# A nanobody against Holliday junction resolvase

Target, Holliday junction resolvase: MKTKYKGYRVERKIKQNLEREGWIVVRAGGSFGKADLVCIKKGVCVFFQVKSTRKDKIYYKGYMGKMLEGFPFYVVVDFGYGDIEVFEPANVLEKGKGENFEEFIRKFC

Starting nanobody, numbered sequentially like the target: QVQLQESGGGLVQAGGSLRLSCAVSGITVSTATLYWYRQAPGKQRELVAIILTNGITIYADSAKGRFTISRDNTKNTVYLQMDNLKPEDTAVYYCNAYADDREYWGQGTQVTVSS

Computed backbone of the complex, before any changes:
């Protein structure tokens, strides 16, 4: 379970990292409410749900689809200490098993 | 040759409405991502709205509930309907498109909202 205030701080960090790499980032809501962020670069759209933990894994209970509104959906987990990883949705998201966040968002350069 | 041309700007009283148009040539609007940005004097240019190739619309917080982006594929034109305008909406509004790995900008249209 993720508190709204802790999630907001982590969301802002993720948003700032994306913007530094040239992404347009908008907070999701309404019909996109399964995601936290809508991210766009060079006309490509990706949806992110943002999570954080100090533990080695998260038992993810959110949206399980790989697509949202016709665009890719991923879960971004901040494990702390600079370790931010991207996952396809799954029941368990383990530290070290995701894709490095900075490498992921640079693929569109 | 790709061209984006905005029109429909002008002076309007607070609470009023205005519809901006962006006439597009050289690319097909239904296959591009189209954006509206605005820039007030002395401020950084900011996103207002996006329409994606599949027709999904996305709005900046400042625009939600008041502005509507849409497109007309037969006229190859993108619109920004602006309702309940406020003095802080005063800015130059720019149409922007991304297609064929290139970015295109219009020249902008001035919107001025008086109190």
């Amino acid at each position: 379970m993720k508190t709204k205030y802790k999630g907001y701080r982590v969301e802002r960090k993720i948003k700032q990292n994306l913007e530094r790499e040239g992404w347009i980032v908008v907070r999701a809501g309404g019909s996109f409410g399964k995601a936290d962020l809508v991210c766009i670069k060079k006309g490509v759209c990706v949806f992110f749900q943002v999570k954080s933990t100090r533990k080695d894994k998260i038992y993810y209970k959110g949206y399980m689809g790989k697509m949202l509104e016709g665009f890719p959906f991923y879960v971004v987990v901040d494990f702390g200490y600079g370790d931010i990883e991207v996952f396809e949705p799954a029941n368990v998201l383990e530290k070290g098993k995701g894709e490095n966040f900075e490498e992921f968002i640079r693929k569109f350069c | 040759q790709v061209q984006l041309q905005e029109s429909g700007g002008g002076l309007v009283q607070a609470g009023g409405s205005l519809r901006l148009s962006c006439a597009v040539s050289g690319i097909t609007v239904s296959t591009a991502t189209l954006y509206w940005y605005r820039q007030a004097p002395g401020k950084q240019r900011e996103l207002v709205a996006i329409i994606l190739t599949n027709g999904i619309t996305i709005y900046a917080d400042s625009a939600k509930g008041r502005f509507t982006i849409s497109r007309d594929n037969t006229k190859n034109t993108v619109y920004l309907q602006m309702d309940n305008l406020k003095p802080e909406d005063t800015a130059v509004y720019y149409c922007n498109a991304y297609a064929d790995d290139r970015e295109y900008w219009g020249q902008g249209t001035q919107v001025t909202v008086s109190s």

Every structure and binding outcome here is a computed prediction, not a measurement.

## CDR1 and CDR2

What does the swap T33E do in the nanobody's CDR1? It is predicted to strengthen binding. Glu33 keeps threonine's hydrogen bond to the target's Gly43 backbone but no longer rests against that residue. The binder's Tyr35 trades target Ile40 for Lys42, among other shifts, so the benefit may be indirect. This design becomes the parent, the running best on which each round builds.

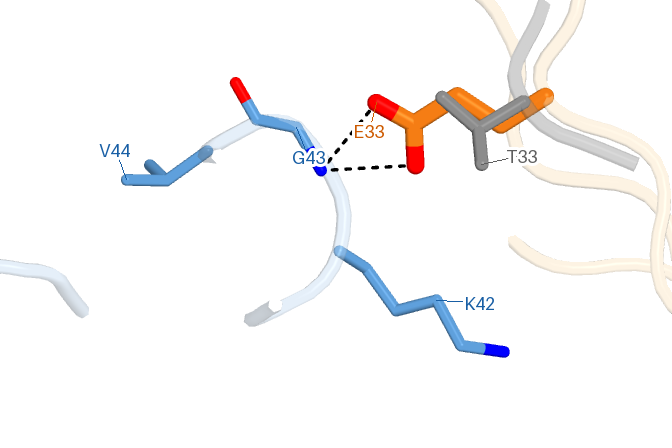
T33E near target Lys42, Gly43 and Val44, with the old side chain gray, the new one orange and target residues blue. Dashes in these pictures mark polar contacts in a single prediction; only those that persist from model to model count as bonds in the text.

How does I58H fare in CDR2? Predicted affinity is far lower, and the binder cannot be placed reliably. Ile58 lies against the target's Val26, Val38 and Ile40, a greasy strand surface that probably suits a polar ring poorly.

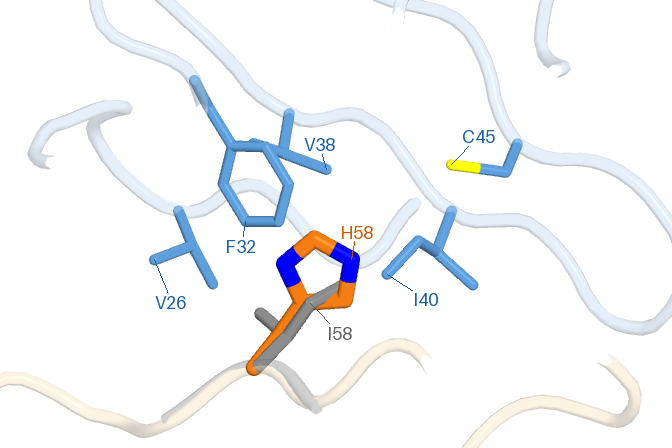
I58H laid onto the parent's pose, with target Val26, Phe32, Val38 and Ile40.

## CDR3

What happens with Y98V? The calculation strongly disfavors it and finds no dependable binding arrangement. Tyr98 covers the target's Lys42 and Gly43 loop, and valine is probably too short to take its place.

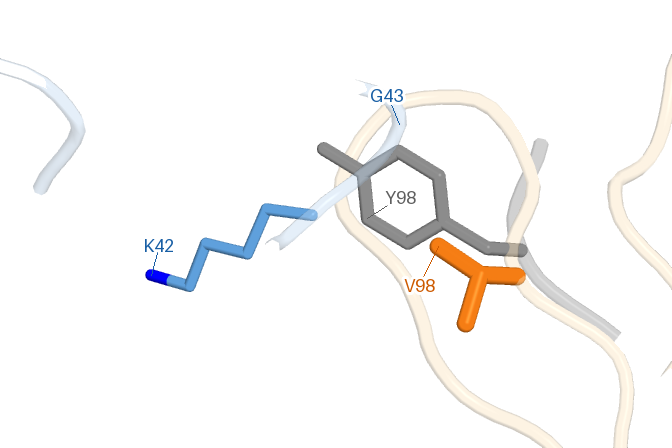
Y98V beside target Lys42 and Gly43.

## CDR2 and neighboring Tyr35

And I58T? It is predicted to weaken binding greatly. Thr58 still meets the target's Val26 but gives up Val38 and Ile40. Threonine branches like isoleucine, yet its shorter reach and hydroxyl seem ill suited to this nonpolar patch.

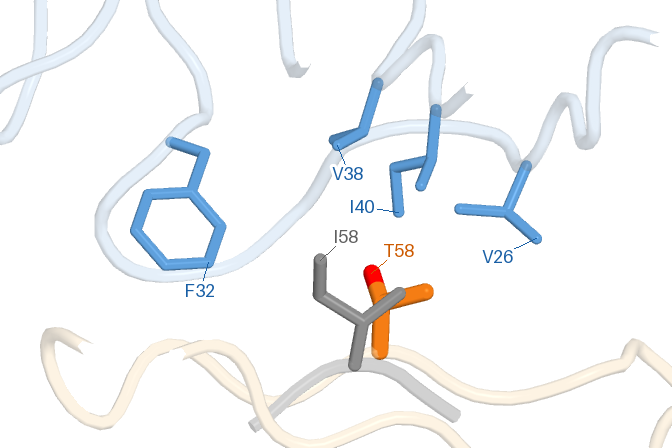
I58T with target Val26, Phe32, Val38 and Ile40.

What does I56Y bring? Predicted affinity is lower. Ile56 touches the target's Phe32, Glu69 and Phe71, whereas Tyr56 adds a hydrogen bond to Glu69 and loses Phe71. The new bond apparently does not repay the lost hydrophobic contact.

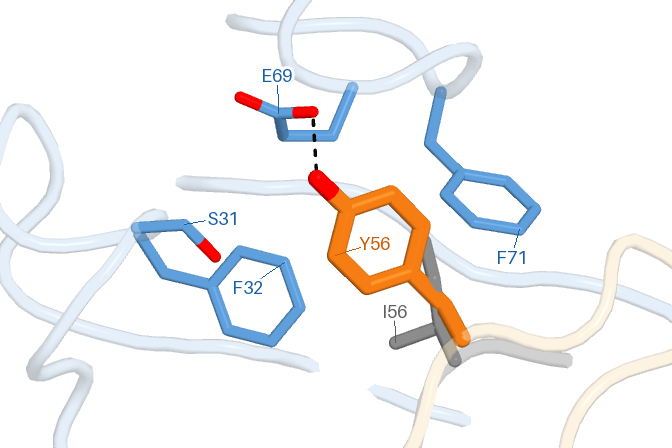
I56Y with target Ser31, Phe32, Glu69 and Phe71.

How is I50E received? It is computed to be highly unfavorable, leaving the binder's position uncertain. Ile50 only grazes the target's Ile24 and Ile40, but a charge beside them would likely shed water without finding a partner. Even a light contact can constrain the chemistry.

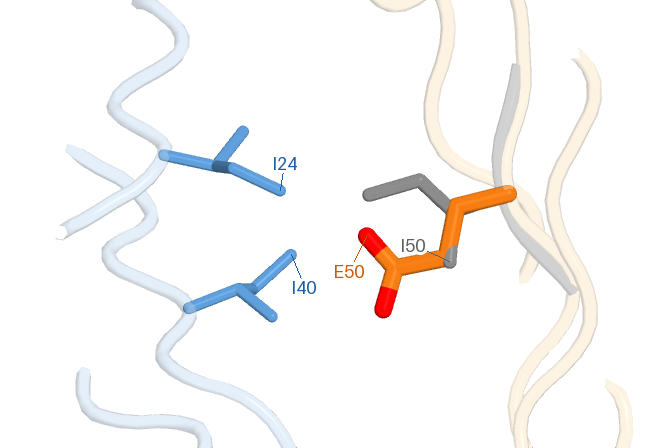
I50E laid onto the parent's pose, with target Ile24 and Ile40.

What follows from Y35W? The calculation disfavors it. Trp35 keeps tyrosine's contacts with the target's Ile24 and Lys42 and adds Ile40, while the binder's Ile58 loses target Val26. The larger ring may nudge the rest of the interface out of place.

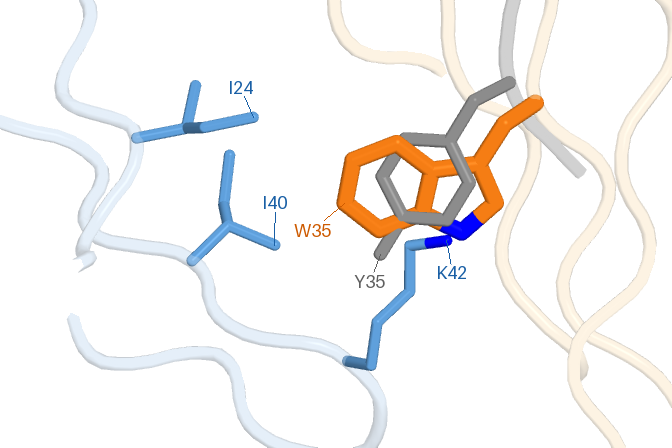
Y35W with target Ile24, Ile40 and Lys42.

What if I58L is combined with N96S in CDR3? Predicted affinity drops sharply. Leu58 keeps the target's Val38 but exchanges Val26 and Ile40 for Phe32, and Ser96 lacks asparagine's hydrogen bond to target Lys42. The binder's Glu33, Tyr35 and Leu52 also lose contacts. Either swap could be responsible.

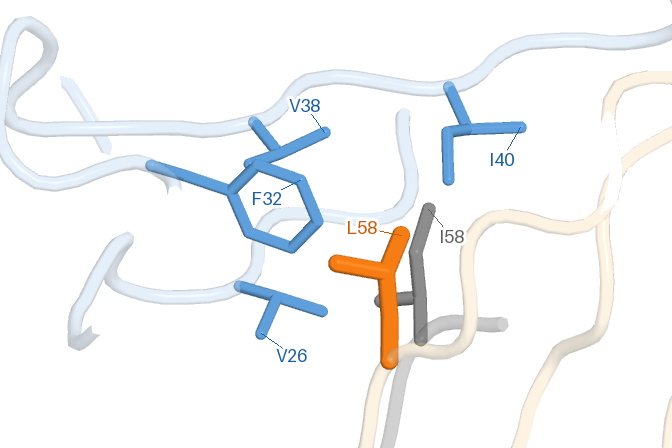
I58L with target Val26, Phe32, Val38 and Ile40.

How do E33T and I56L behave together? Predicted binding is essentially unchanged. Leu56 meets the target's Phe32, Glu69 and Phe71 as isoleucine does. Thr33 lacks the hydrogen bond to target Gly43, and the binder's Tyr35 and Asn96 let go of Lys42. A gain at 56 might mask a loss at 33, but the pair cannot show that. The parent keeps Glu33 and Ile56.

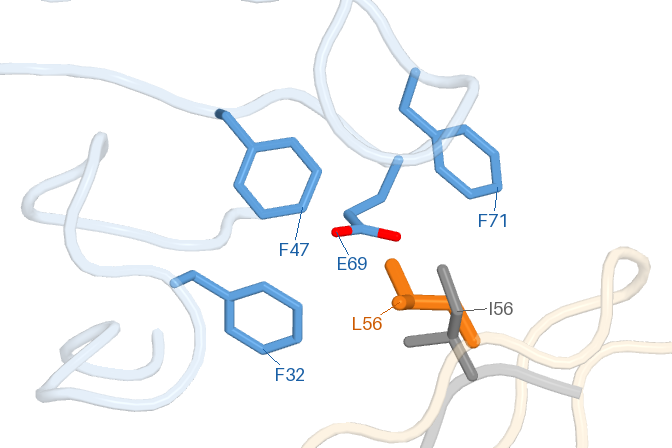
I56L with target Phe32, Phe47, Glu69 and Phe71.

What comes of L52F? The calculation favors it, and Phe52 joins the parent. The ring retains leucine's contacts with the target's Cys45 and Phe71 and extends to Ile40, plausibly filling this hydrophobic site more fully. The binder's Ile50 also meets Ile40 as Ile58 leaves it, and its framework Leu47 reaches target Ile24.

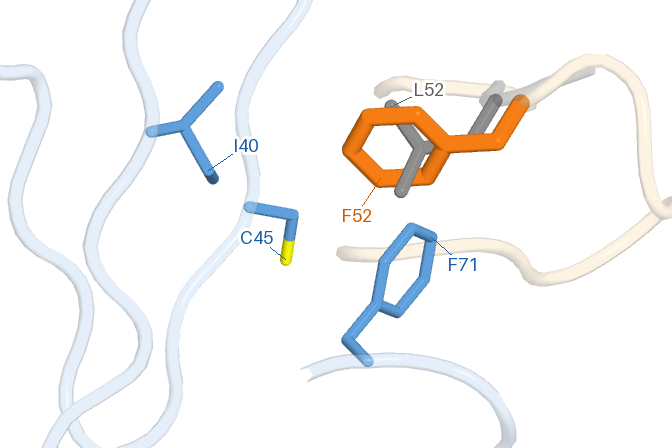
L52F with target Ile40, Cys45 and Phe71.

## The aromatic positions of CDR3 and CDR2

How does Y98W compare? It is predicted to weaken binding. Trp98 stays on the target's Lys42 but loses Gly43, and the binder's Ile58 slips off target Val26. A ring seems useful here, with tyrosine's shape the closer match.

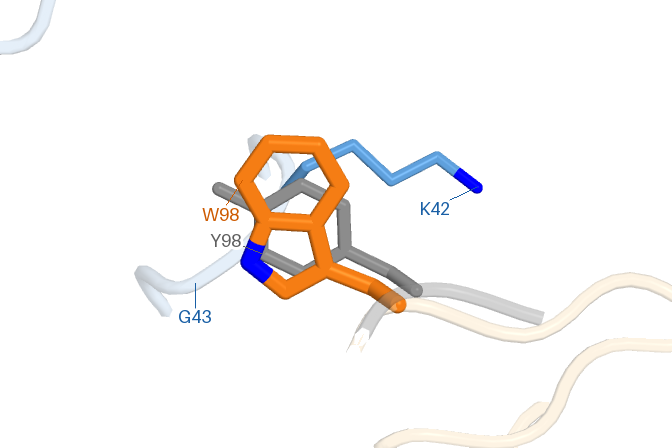
Y98W beside target Lys42 and Gly43.

What about F52Y, which adds only a hydroxyl? Predicted affinity is far lower, with no trustworthy model of the complex. Phe52 sits among the target's Ile40, Cys45 and Phe71, where a hydroxyl may find neither room nor a hydrogen-bond partner.

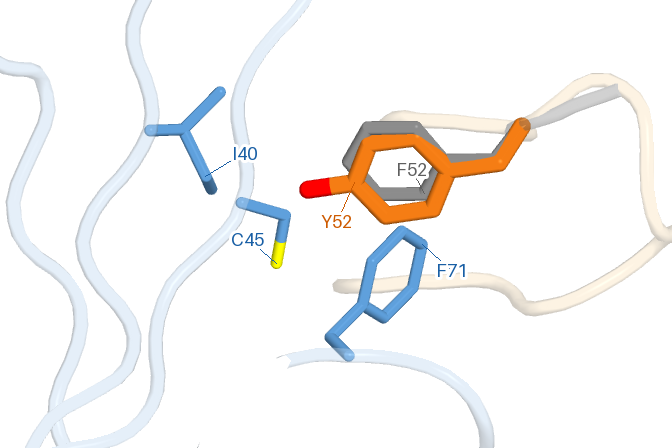
F52Y laid onto the parent's pose, with target Ile40, Cys45 and Phe71.

## Across CDR2 and CDR3

What happens when I56L is paired with D101G? The pair is computed to be favorable, and both swaps are carried forward. Leu56 keeps the target's Phe32, Glu69 and Phe71 and now also reaches its Phe47. Binder position 101 has no lasting target contact before or after. Fuller packing is a plausible cause, but glycine could alter the CDR3 loop, so neither swap alone earns the credit.

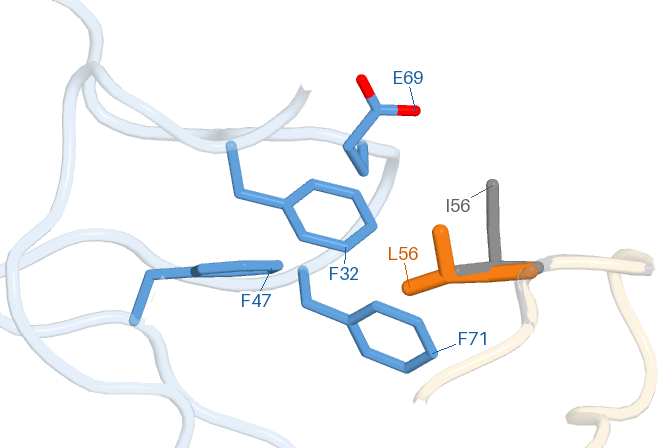
I56L with target Phe32, Phe47, Glu69 and Phe71.

What is the effect of L56A? Predicted affinity falls. Ala56 loses the target's Phe32 and Phe47 and only brushes Glu69 and Phe71. Together with the tyrosine result, this suggests that the aromatic cluster prefers a medium-sized aliphatic partner.

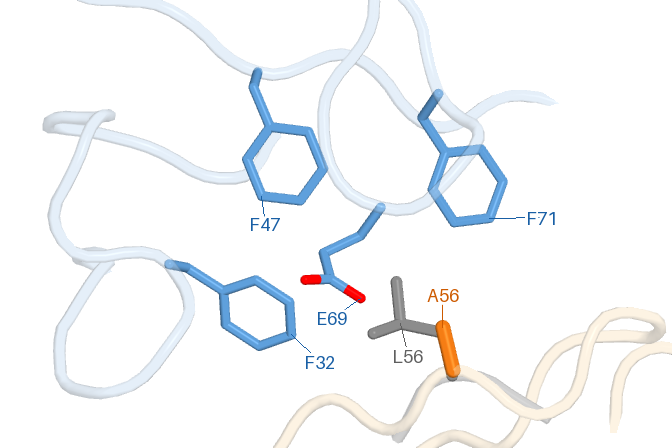
L56A with target Phe32, Phe47, Glu69 and Phe71.

And Y98P? It is strongly disfavored by the calculation. Pro98 has no persistent hold on the target, so tyrosine's cover over Lys42 and Gly43 is gone. Proline may also distort the CDR3 backbone.

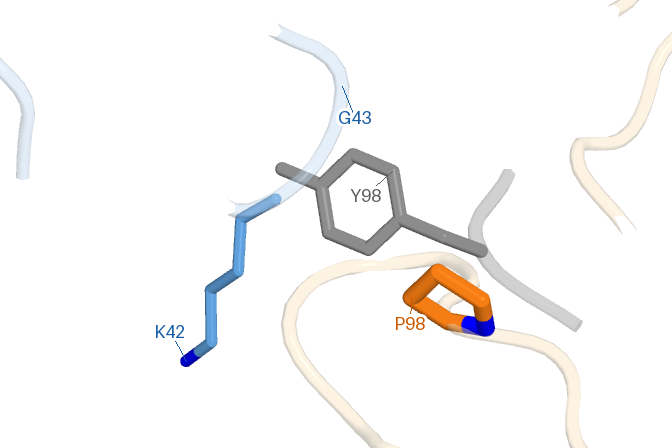
Y98P beside target Lys42 and Gly43.

How do I58V and E103V fare together? They are predicted to weaken binding. Val58 touches the target's Val26, Phe32 and Val38, just as Ile58 does in this parent. Val103 stays against target Lys42 but cannot form glutamate's salt bridge. That loss is a likely contributor, though the smaller side chain at 58 may matter too.

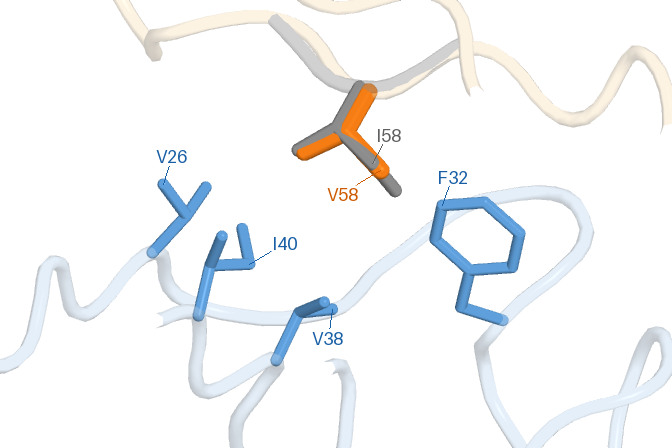
I58V with target Val26, Phe32, Val38 and Ile40.

What does T57L do? Predicted affinity stays about the same, and the parent keeps Thr57. Both side chains merely skim the target's Phe32, so the added hydrophobic bulk probably has little to press against.

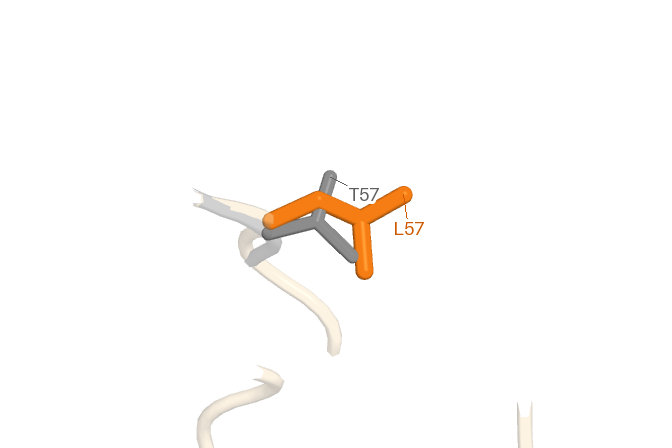
T57L, with no target residue close enough to be drawn.

What results from I50L with Y98V? The combination is computed to be very unfavorable. Leu50 preserves isoleucine's contact with the target's Ile40, while Val98 loses Gly43 and hardly reaches Lys42. The binder's Tyr35, Tyr37 and Asn96 lose Lys42 as well. Y98V alone was strongly disfavored in an earlier parent, making it the likelier cause.

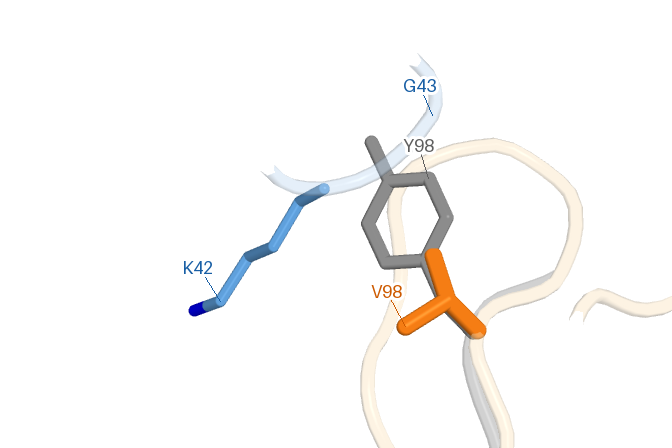
Y98V beside target Lys42 and Gly43.

How does F52A turn out? It is predicted to weaken binding severely. Ala52 retains the target's Phe71 but loses Ile40 and Cys45, presumably leaving a hollow where the ring sat.

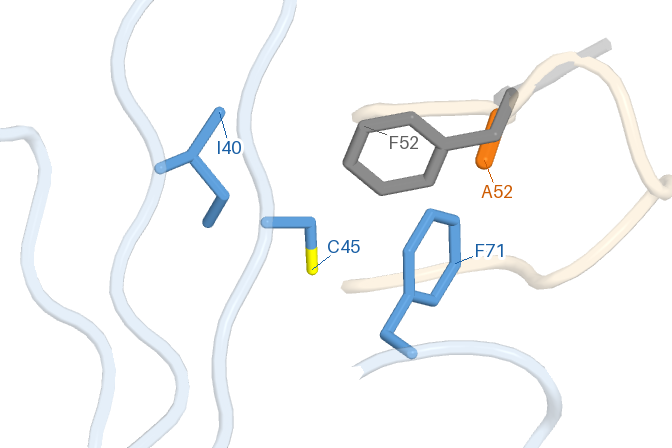
F52A with target Ile40, Cys45 and Phe71.

## The whole interface

The best design carries T33E, L52F, I56L and D101G. It has a confidently modelled interface and far higher predicted affinity than the starting nanobody.

Its sequence: QVQLQESGGGLVQAGGSLRLSCAVSGITVSTAELYWYRQAPGKQRELVAIIFTNGLTIYADSAKGRFTISRDNTKNTVYLQMDNLKPEDTAVYYCNAYADGREYWGQGTQVTVSS

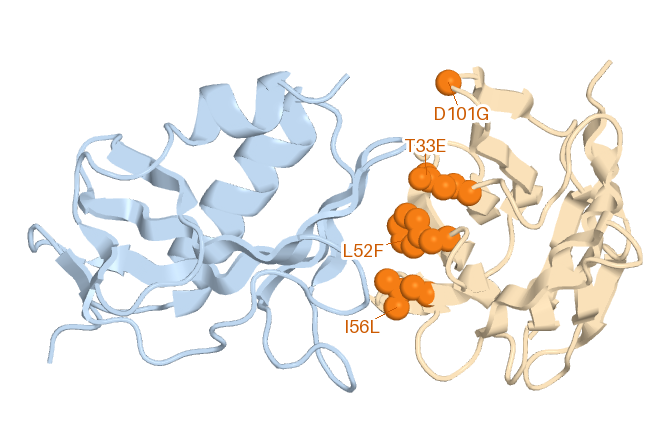
The final complex, with the target pale blue, the binder pale orange and the side chains that differ from the start as orange spheres.

On the target's hydrophobic face, the predictions favor closely fitted nonpolar side chains. The binder's Phe52 suits target Ile40, Cys45 and Phe71, its Leu56 lies against Phe32, Phe47 and Phe71, and its Ile58 covers Val26, Phe32 and Val38. Binder Ile50 and Leu47 add contact with target Ile40 and Ile24, respectively.

At the target's Lys42 and Gly43 loop, the predictions favor tyrosines at binder positions 35 and 98, and glutamate at 33 bonding to the Gly43 backbone. The best model also surrounds Lys42 with hydrogen bonds from binder Tyr37 and Asn96 and a salt bridge from Glu103. Binder Asn54 and Lys64 bond to the backbones of target Glu69 and Arg27. None of these last five positions was changed on its own, so their individual worth is uncertain.

The calculations argue against polar or charged groups at binder positions 50, 52 and 58, small side chains at 52, 56 and 98, tyrosine at 56, and tryptophan at 35 or 98. They favor nonpolar side chains that fill the hydrophobic face without crowding it, with polar partners kept for Lys42 and the exposed backbone.